Designing a minibinder for a Xaa-Pro dipeptidyl-peptidase C-terminal domain-containing protein

The target, from unclassified Lentisphaerota and possibly one domain of a larger protein: MKAERTWRDGDTVEIDMPAKLAVTVWPRTGSVTVDRGPLSYSVRIEEDWHRAGGTDTWPEWEVFPKSPWNYGLAIDRADPVASLEVKEKPVSTTQPWTLDAVPIEITAHARRIPNWRIEDNTVQALRQSPVRSDQPEETIRMVPLGCARLRMSCLPVIDNGPDAREW

The starting binder: GDEMRYVEVPVPADASEEQIKEAVKKALRLSKKRGLSYVQIIEDGTYEVFLPPSPDGLLRVIVDYDEETDEVEILNVKFQPYLRR

Computed backbone of the complex, before any changes:
């Protein structure tokens, strides 16, 4: 499709990009990313910030997780947005750029994938979805990428049916 | 041992495709060396990389990277604004 205007005559010159939930399925792995309008989302990971060097004027930080990150989303790939929920929160006046002050979250159903780990200081590559998980289903929170430093945005899909694979 | 760490690899606001590719290669090298969390391996040879191009936000870049040829192919680039200042 060319970038041709398909709107009716008399449309305003302003083009509005409404904030819609969208799930992208990556073609080789079947893993998914979640967006809402222009924002991409990550699993919310509690962050532990440690000073690791630099100067007081130009500090260097290391950030470590204090909560799990290795989730697969329990979604229906035929209608993936159906089980996602947008949750808006009041804007914090004290810490607007922290995980606790995030004004918009997406909640999703998910299961842990315990064998999805870090090897050689790198998070393991995603494997073929759907992934089997016997972990309890839980509701997780996803936050815009700009609100976080620990980011896990591309996630496997959980489906415990006959096509599911072990991690 | 299996801890994520955060470090940014900055990119100029007007970065060319080649500058983005070079920043991606630097990020991939640092991730392997230091175990940094700004790179996600989506599948073998395919990476998601976060590059801050300006004070207003970061680039989310998806690439294929061939270690044998040291070549990067950009599959997707999307600007991610920082929320509220």
């Amino acid at each position: 499709m060319k970038a041709e205007r398909t709107w009716r005559d008399g449309d305003t010159v302003e083009i509005d990009m409404p904030a819609k939930l969208a799930v992208t399925v990556w073609p080789r792995t079947g893993s998914v990313t979640v967006d809402r309008g222009p924002l991409s989302y990550s699993v919310r990971i509690e962050e532990d910030w440690h000073r690791a060097g630099g100067t007081d004027t130009w500090p260097e930080w290391e950030v470590f997780p204090k909560s799990p990150w290795n989730y697969g989303l329990a979604i229906d790939r035929a209608d993936p947005v159906a089980s996602l929920e947008v949750k808006e929160k009041p804007v914090s006046t004290t810490q607007p750029w922290t995980l606790d002050a995030v004004p918009i979250e997406i909640t999703a159903h998910a299961r842990r994938i315990p064998n999805w780990r870090i090897e050689d200081n790198t998070v393991q590559a995603l494997r073929q979805s759907p992934v089997r998980s016997d972990q309890p289903e839980e509701t997780i929170r996803m936050v815009p990428l700009g609100c976080a430093r620990l980011r896990m945005s591309c996630l496997p899909v959980i489906d415990n049916g006959p096509d599911a694979r072990e991690w | 041992g299996d801890e994520m760490r955060y470090v940014e690899v900055p990119v100029p606001a007007d970065a060319s495709e080649e500058q983005i590719k070079e920043a991606v290669k630097k990020a991939l090298r640092l991730s392997k060396k230091r175990g940094l969390s700004y790179v996600q391996i989506i599948e073998d040879g395919t990476y998601e990389v976060f590059l801050p191009p300006s004070p207003d936000g970061l680039l989310r870049v998806i690439v294929d990277y061939d270690e044998e040829t040291d070549e990067v192919e950009i599959l997707n680039v999307k600007f991610q604004p920082y929320l509220r200042r």

The site combines the target's nonpolar W26, L39, W97 and L145 with its charged R28, D35, R149 and R151. All structures and binding outcomes here are computed, not measured. Mutated positions are always the binder's, and each design is compared with the running best, initially the starting binder.

Are I to R at position 41, Y to R at 82 and L to R at 83 harmful or helpful? Helpful, by prediction, and this becomes the running best. R83 trades leucine's nonpolar contacts for the target's Q95 and T98, plus a backbone hydrogen bond to R149. R82 settles against target G146 despite positive neighbors, while R41 keeps only target A125. The new loop contacts may explain the gain, but no single mutation can be credited.

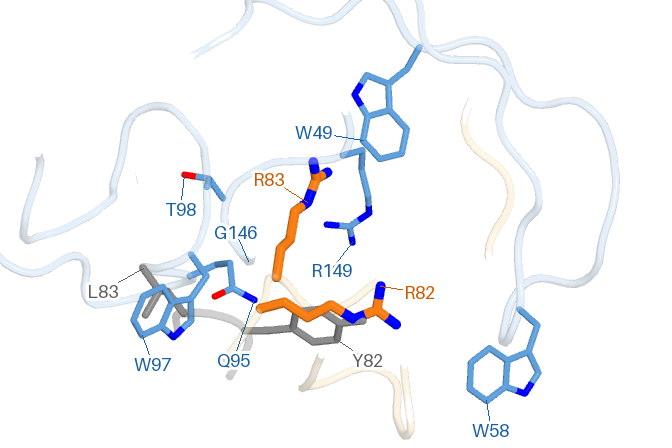
L to R at 83 and Y to R at 82 near target Q95, T98, G146 and R149, with old side chains gray, new ones orange and target residues blue. Dashes in these pictures mark polar contacts in a single prediction; the text follows the consensus of the predictions, so the two can differ.

Judge E to K at position 43 with F to Y at 79: does binding drop? Yes, the predicted drop is large. Glutamate lies against the target's W26, R28 and T29, hydrogen-bonding to the last two; lysine keeps only a contact with T29. Either residue at 79 just grazes target P38, so the charge reversal beside an arginine is the likelier cause.

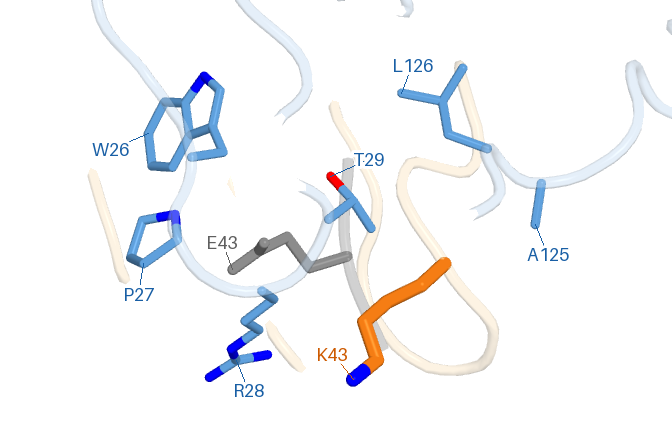
E to K at 43, with target W26, R28 and T29.

If the running best acquires E to Y at position 8 and R to V at 41, which way does binding move? Far downward, most likely. The salt bridge from position 8 to target R149 disappears, as does binder Y6's hydrogen bond to that arginine. Valine still touches target A125, which points suspicion at the lost negative charge.

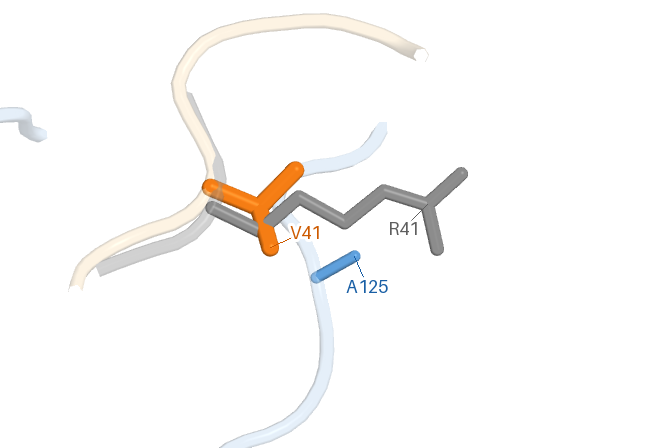
R to V at 41, with target A125.

Tighter or looser after E to Q at position 3, R to E at 41 and F to V at 79? Neither, in the model, and the running best stays. Q3 gains the target's F64 and a backbone hydrogen bond to N121, E41 loosens from target A125, and V79 remains peripheral. Unless effects cancel, positions 41 and 79 seem tolerant.

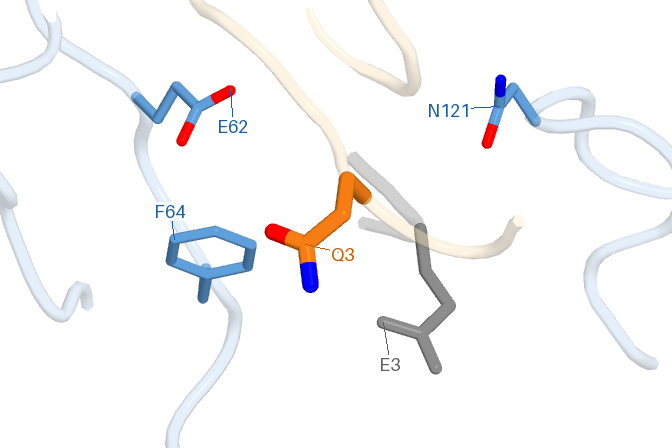
E to Q at 3, with target E62, F64 and N121.

Do D to S at position 2, E to I at 3 and E to A at 8 compromise binding? Yes, predicted binding weakens. S2 picks up the target's I118, and I3 its E62 and F64. But alanine cannot pair with target R149, and binder Y6 again loses its hydrogen bond there, which plausibly outweighs the added packing.

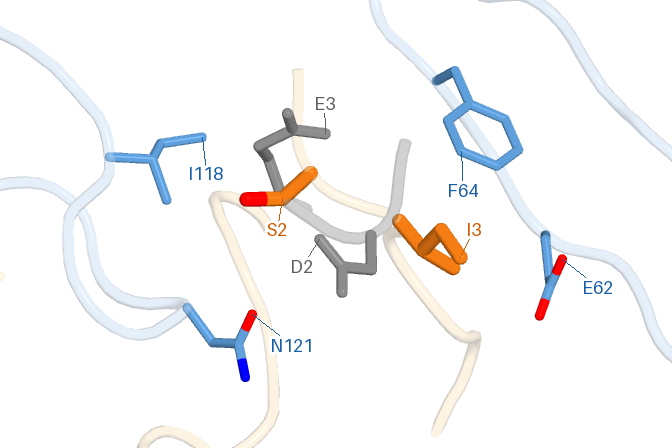
E to I at 3 and D to S at 2, with target E62, F64 and I118.

Would D to Y at position 14 and R to M at 60 help or harm the complex? The model predicts considerable harm. Neither residue at 14 holds the target, while methionine keeps arginine's contact with target L145 and adds S40. Yet the binder shifts, and its Y6 hydrogen bond to target R149 breaks. The local contacts do not explain this result.

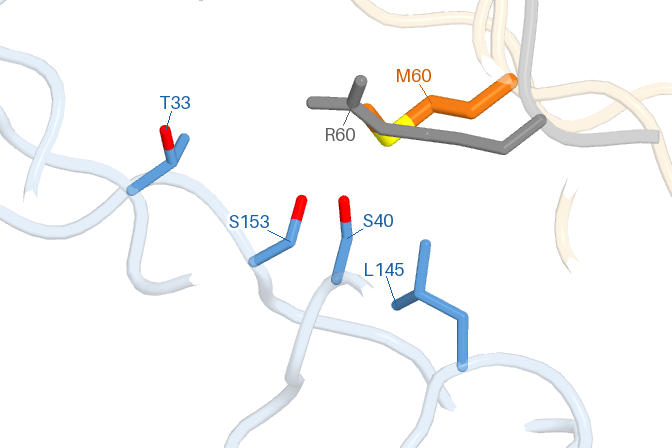
R to M at 60, with target S40 and L145.

Does binding fall with E to H at position 3 and Y to V at 38? No, it is predicted to climb, and both mutations carry forward. Glutamate only brushes the target's I118 and N121, whereas histidine rests on its E62 and F64. Removing a negative charge near E62 may help, although valine, which gives up a faint contact with target R151, could also contribute.

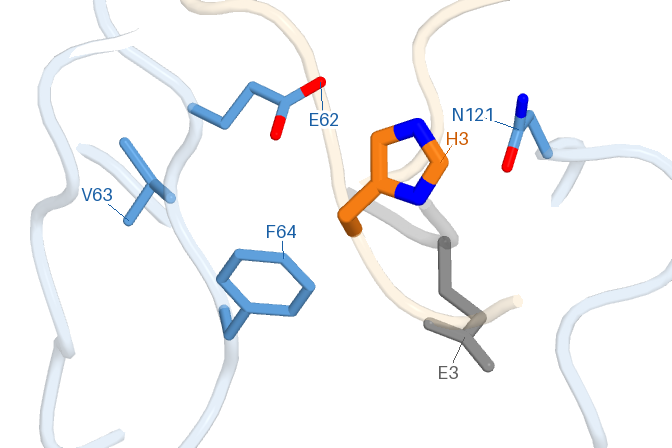
E to H at 3, with target E62, F64 and N121.

Suppose we restore R to I at position 41, R to Y at 82 and R to L at 83: where does binding go? Downward, the prediction says. I41 touches target A125, Y82 keeps G146, and L83 regains the target's L39, P144 and C147. However, binder P81 leaves target W97 and binder L58 leaves R151. The arginines are again favored as a set, perhaps for how they seat neighboring residues.

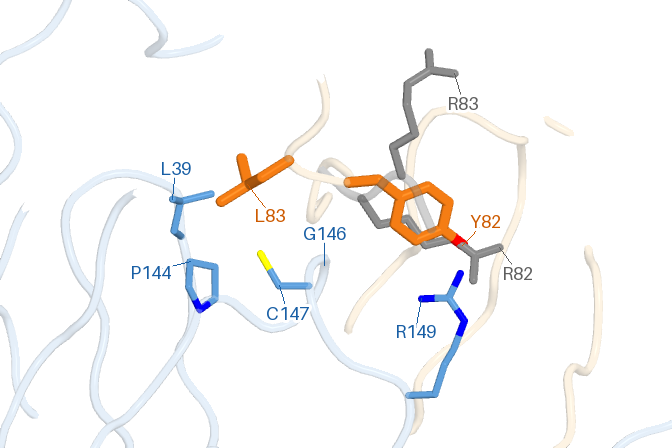
R to L at 83 and R to Y at 82, with target L39, P144, G146 and C147.

Is the grip tighter or looser with G to I at position 35 and R to T at 60? Much looser, as modelled. Glycine's backbone hydrogen bond to target N121 vanishes, possibly because branched isoleucine restricts the loop, and the shorter threonine scarcely reaches target L145. Either loss could matter.

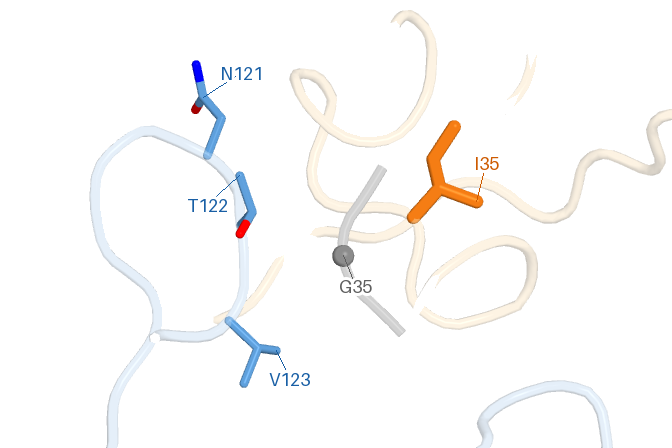
G to I at 35, with target N121, T122 and V123.

Is binding compromised by L to Q at position 36 with R to S at 60? Yes, severely, by prediction. Leucine nestles among the target's W69, I118, V123 and L150, with a backbone hydrogen bond to R151; polar glutamine leaves that greasy patch and merely skims N121. Serine falls short of target L145. All three replacements of R60 accompany large losses, though none is tested alone.

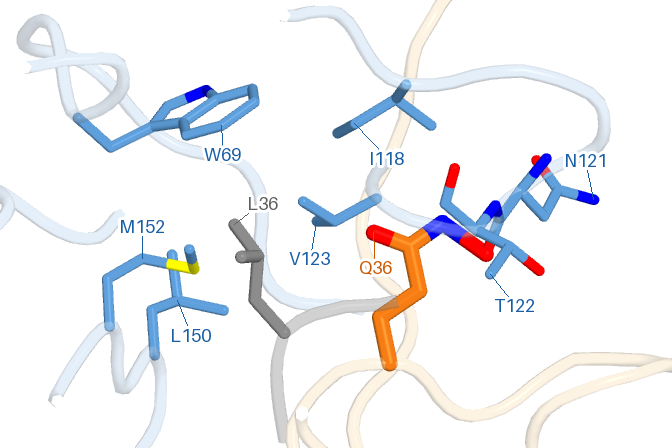
L to Q at 36, with target W69, I118, V123 and L150.

Harmful or helpful: Y to P at position 6, E to W at 8 and V to L at 77? Very harmful, the computation suggests. Tyrosine contacts the target's W49, W61, V63 and R149, hydrogen-bonding to R149 and the W61 backbone. Proline, lacking both the aromatic ring and a backbone NH, keeps only V63. W8 forfeits the salt bridge and the binder shifts, so L77's new contact with target M1 appears poor compensation.

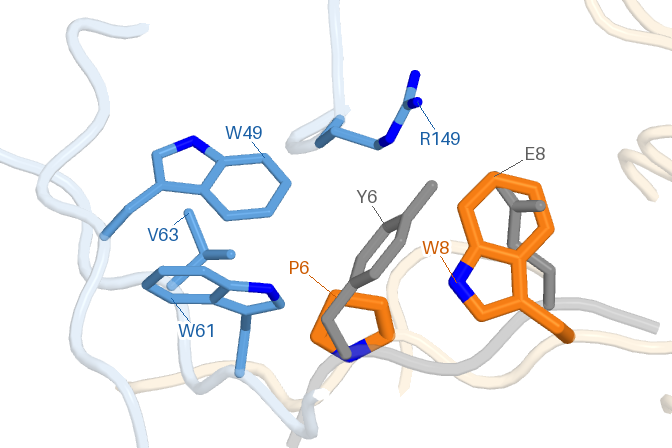
Y to P at 6 and E to W at 8, with target W49, W61, V63 and R149.

Consider V to S at position 77 with Q to N at 80: does binding drop? No, it holds steady in the prediction, and the running best is unchanged. Neither residue at 77 engages the target. The shorter N80 loses target L145 and the hydrogen bond to P38 but still packs against L39 and hydrogen-bonds to S40, which may suffice.

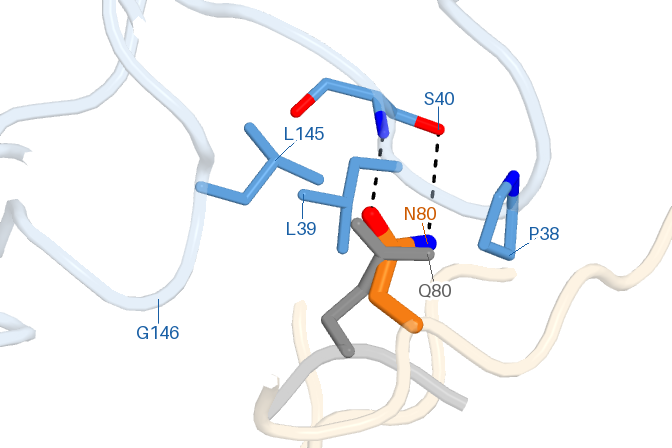
Q to N at 80, with target P38, L39, S40 and L145.

Which direction does binding take with D to V at position 2 and R to P at 84? Upward, most likely, giving a new running best. V2 only grazes the target's F64 and N121, much as aspartate grazes I118. P84 lightly meets target Q95 and R149, where arginine has no lasting contact. Such faint contacts explain little; proline may stiffen the tail.

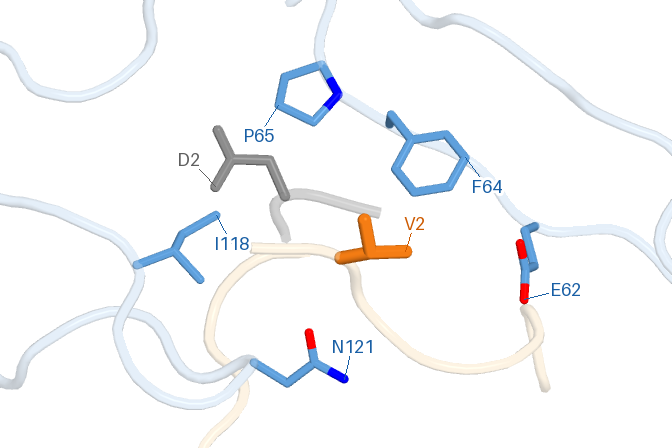
D to V at 2, with target F64, I118 and N121.

Tighter or looser after S to D at position 54, L to V at 58 and N to A at 76? Looser, by prediction. D54 gains a salt bridge to target R149, V58 keeps R151, and position 76 stays clear of the target. But binder E8 loses its own bridge to R149, binder R5 its bridge to target E60, and binder Y6 its backbone bond to W61. The new acid may displace an existing partner.

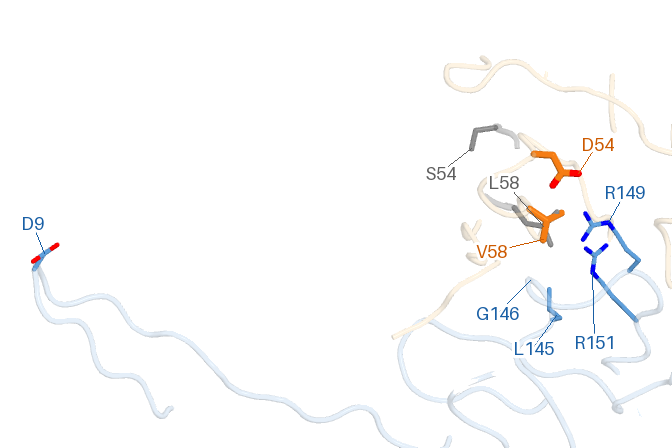
L to V at 58 and S to D at 54, with target R149 and R151.

Do P to L at position 53 and L to V at 58 compromise binding? Yes, the expected loss is large. Neither residue at 53 holds the target, but this time valine loses target R151, and binder Q80 loses L145. Since valine keeps R151 in the previous design, losing proline's loop constraint may share the blame.

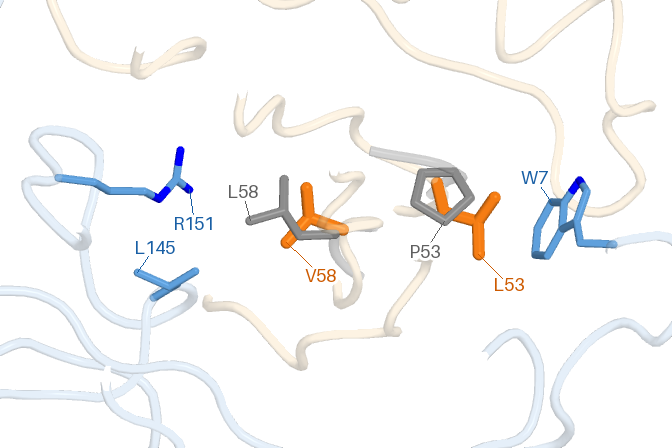
L to V at 58 and P to L at 53, with target L145 and R151.

The overall best carries V2, H3, V38, R41, R82, R83 and P84, and is predicted to bind far better than the start: GVHMRYVEVPVPADASEEQIKEAVKKALRLSKKRGLSVVQRIEDGTYEVFLPPSPDGLLRVIVDYDEETDEVEILNVKFQPRRPR

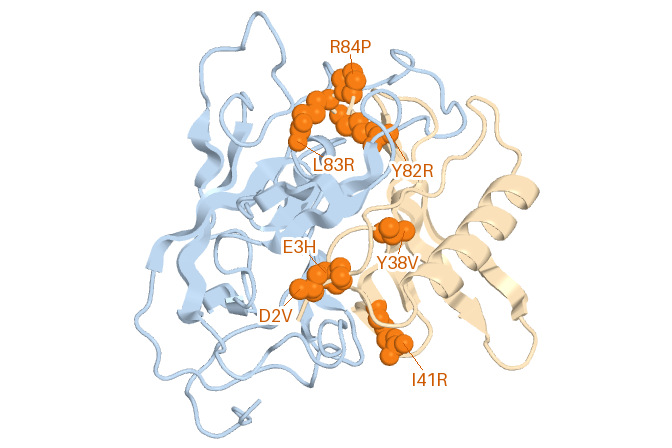
The final complex, with the target pale blue, the binder pale orange and side chains that differ from the start as orange spheres.

What does this target want? The predictions favor acids at binder positions 8 and 43, facing target R149 and R28, an aromatic hydrogen-bond donor at 6, and leucine at 36 for the nonpolar patch around target V123 and L150. They favor retaining the binder's flexible G35, rigid P53, L58 against target R151 and long R60 against target L145, with an amide at 80 for target S40. R82 and R83 are preferred along with R41, though 41 appears tolerant; H3 is favored with V38, and V2 with P84. Because every design combines mutations, these assignments remain inferences. The predictions argue against removing either key acid, making 36 polar, replacing R60, or adding a contact at the expense of the network around target R149.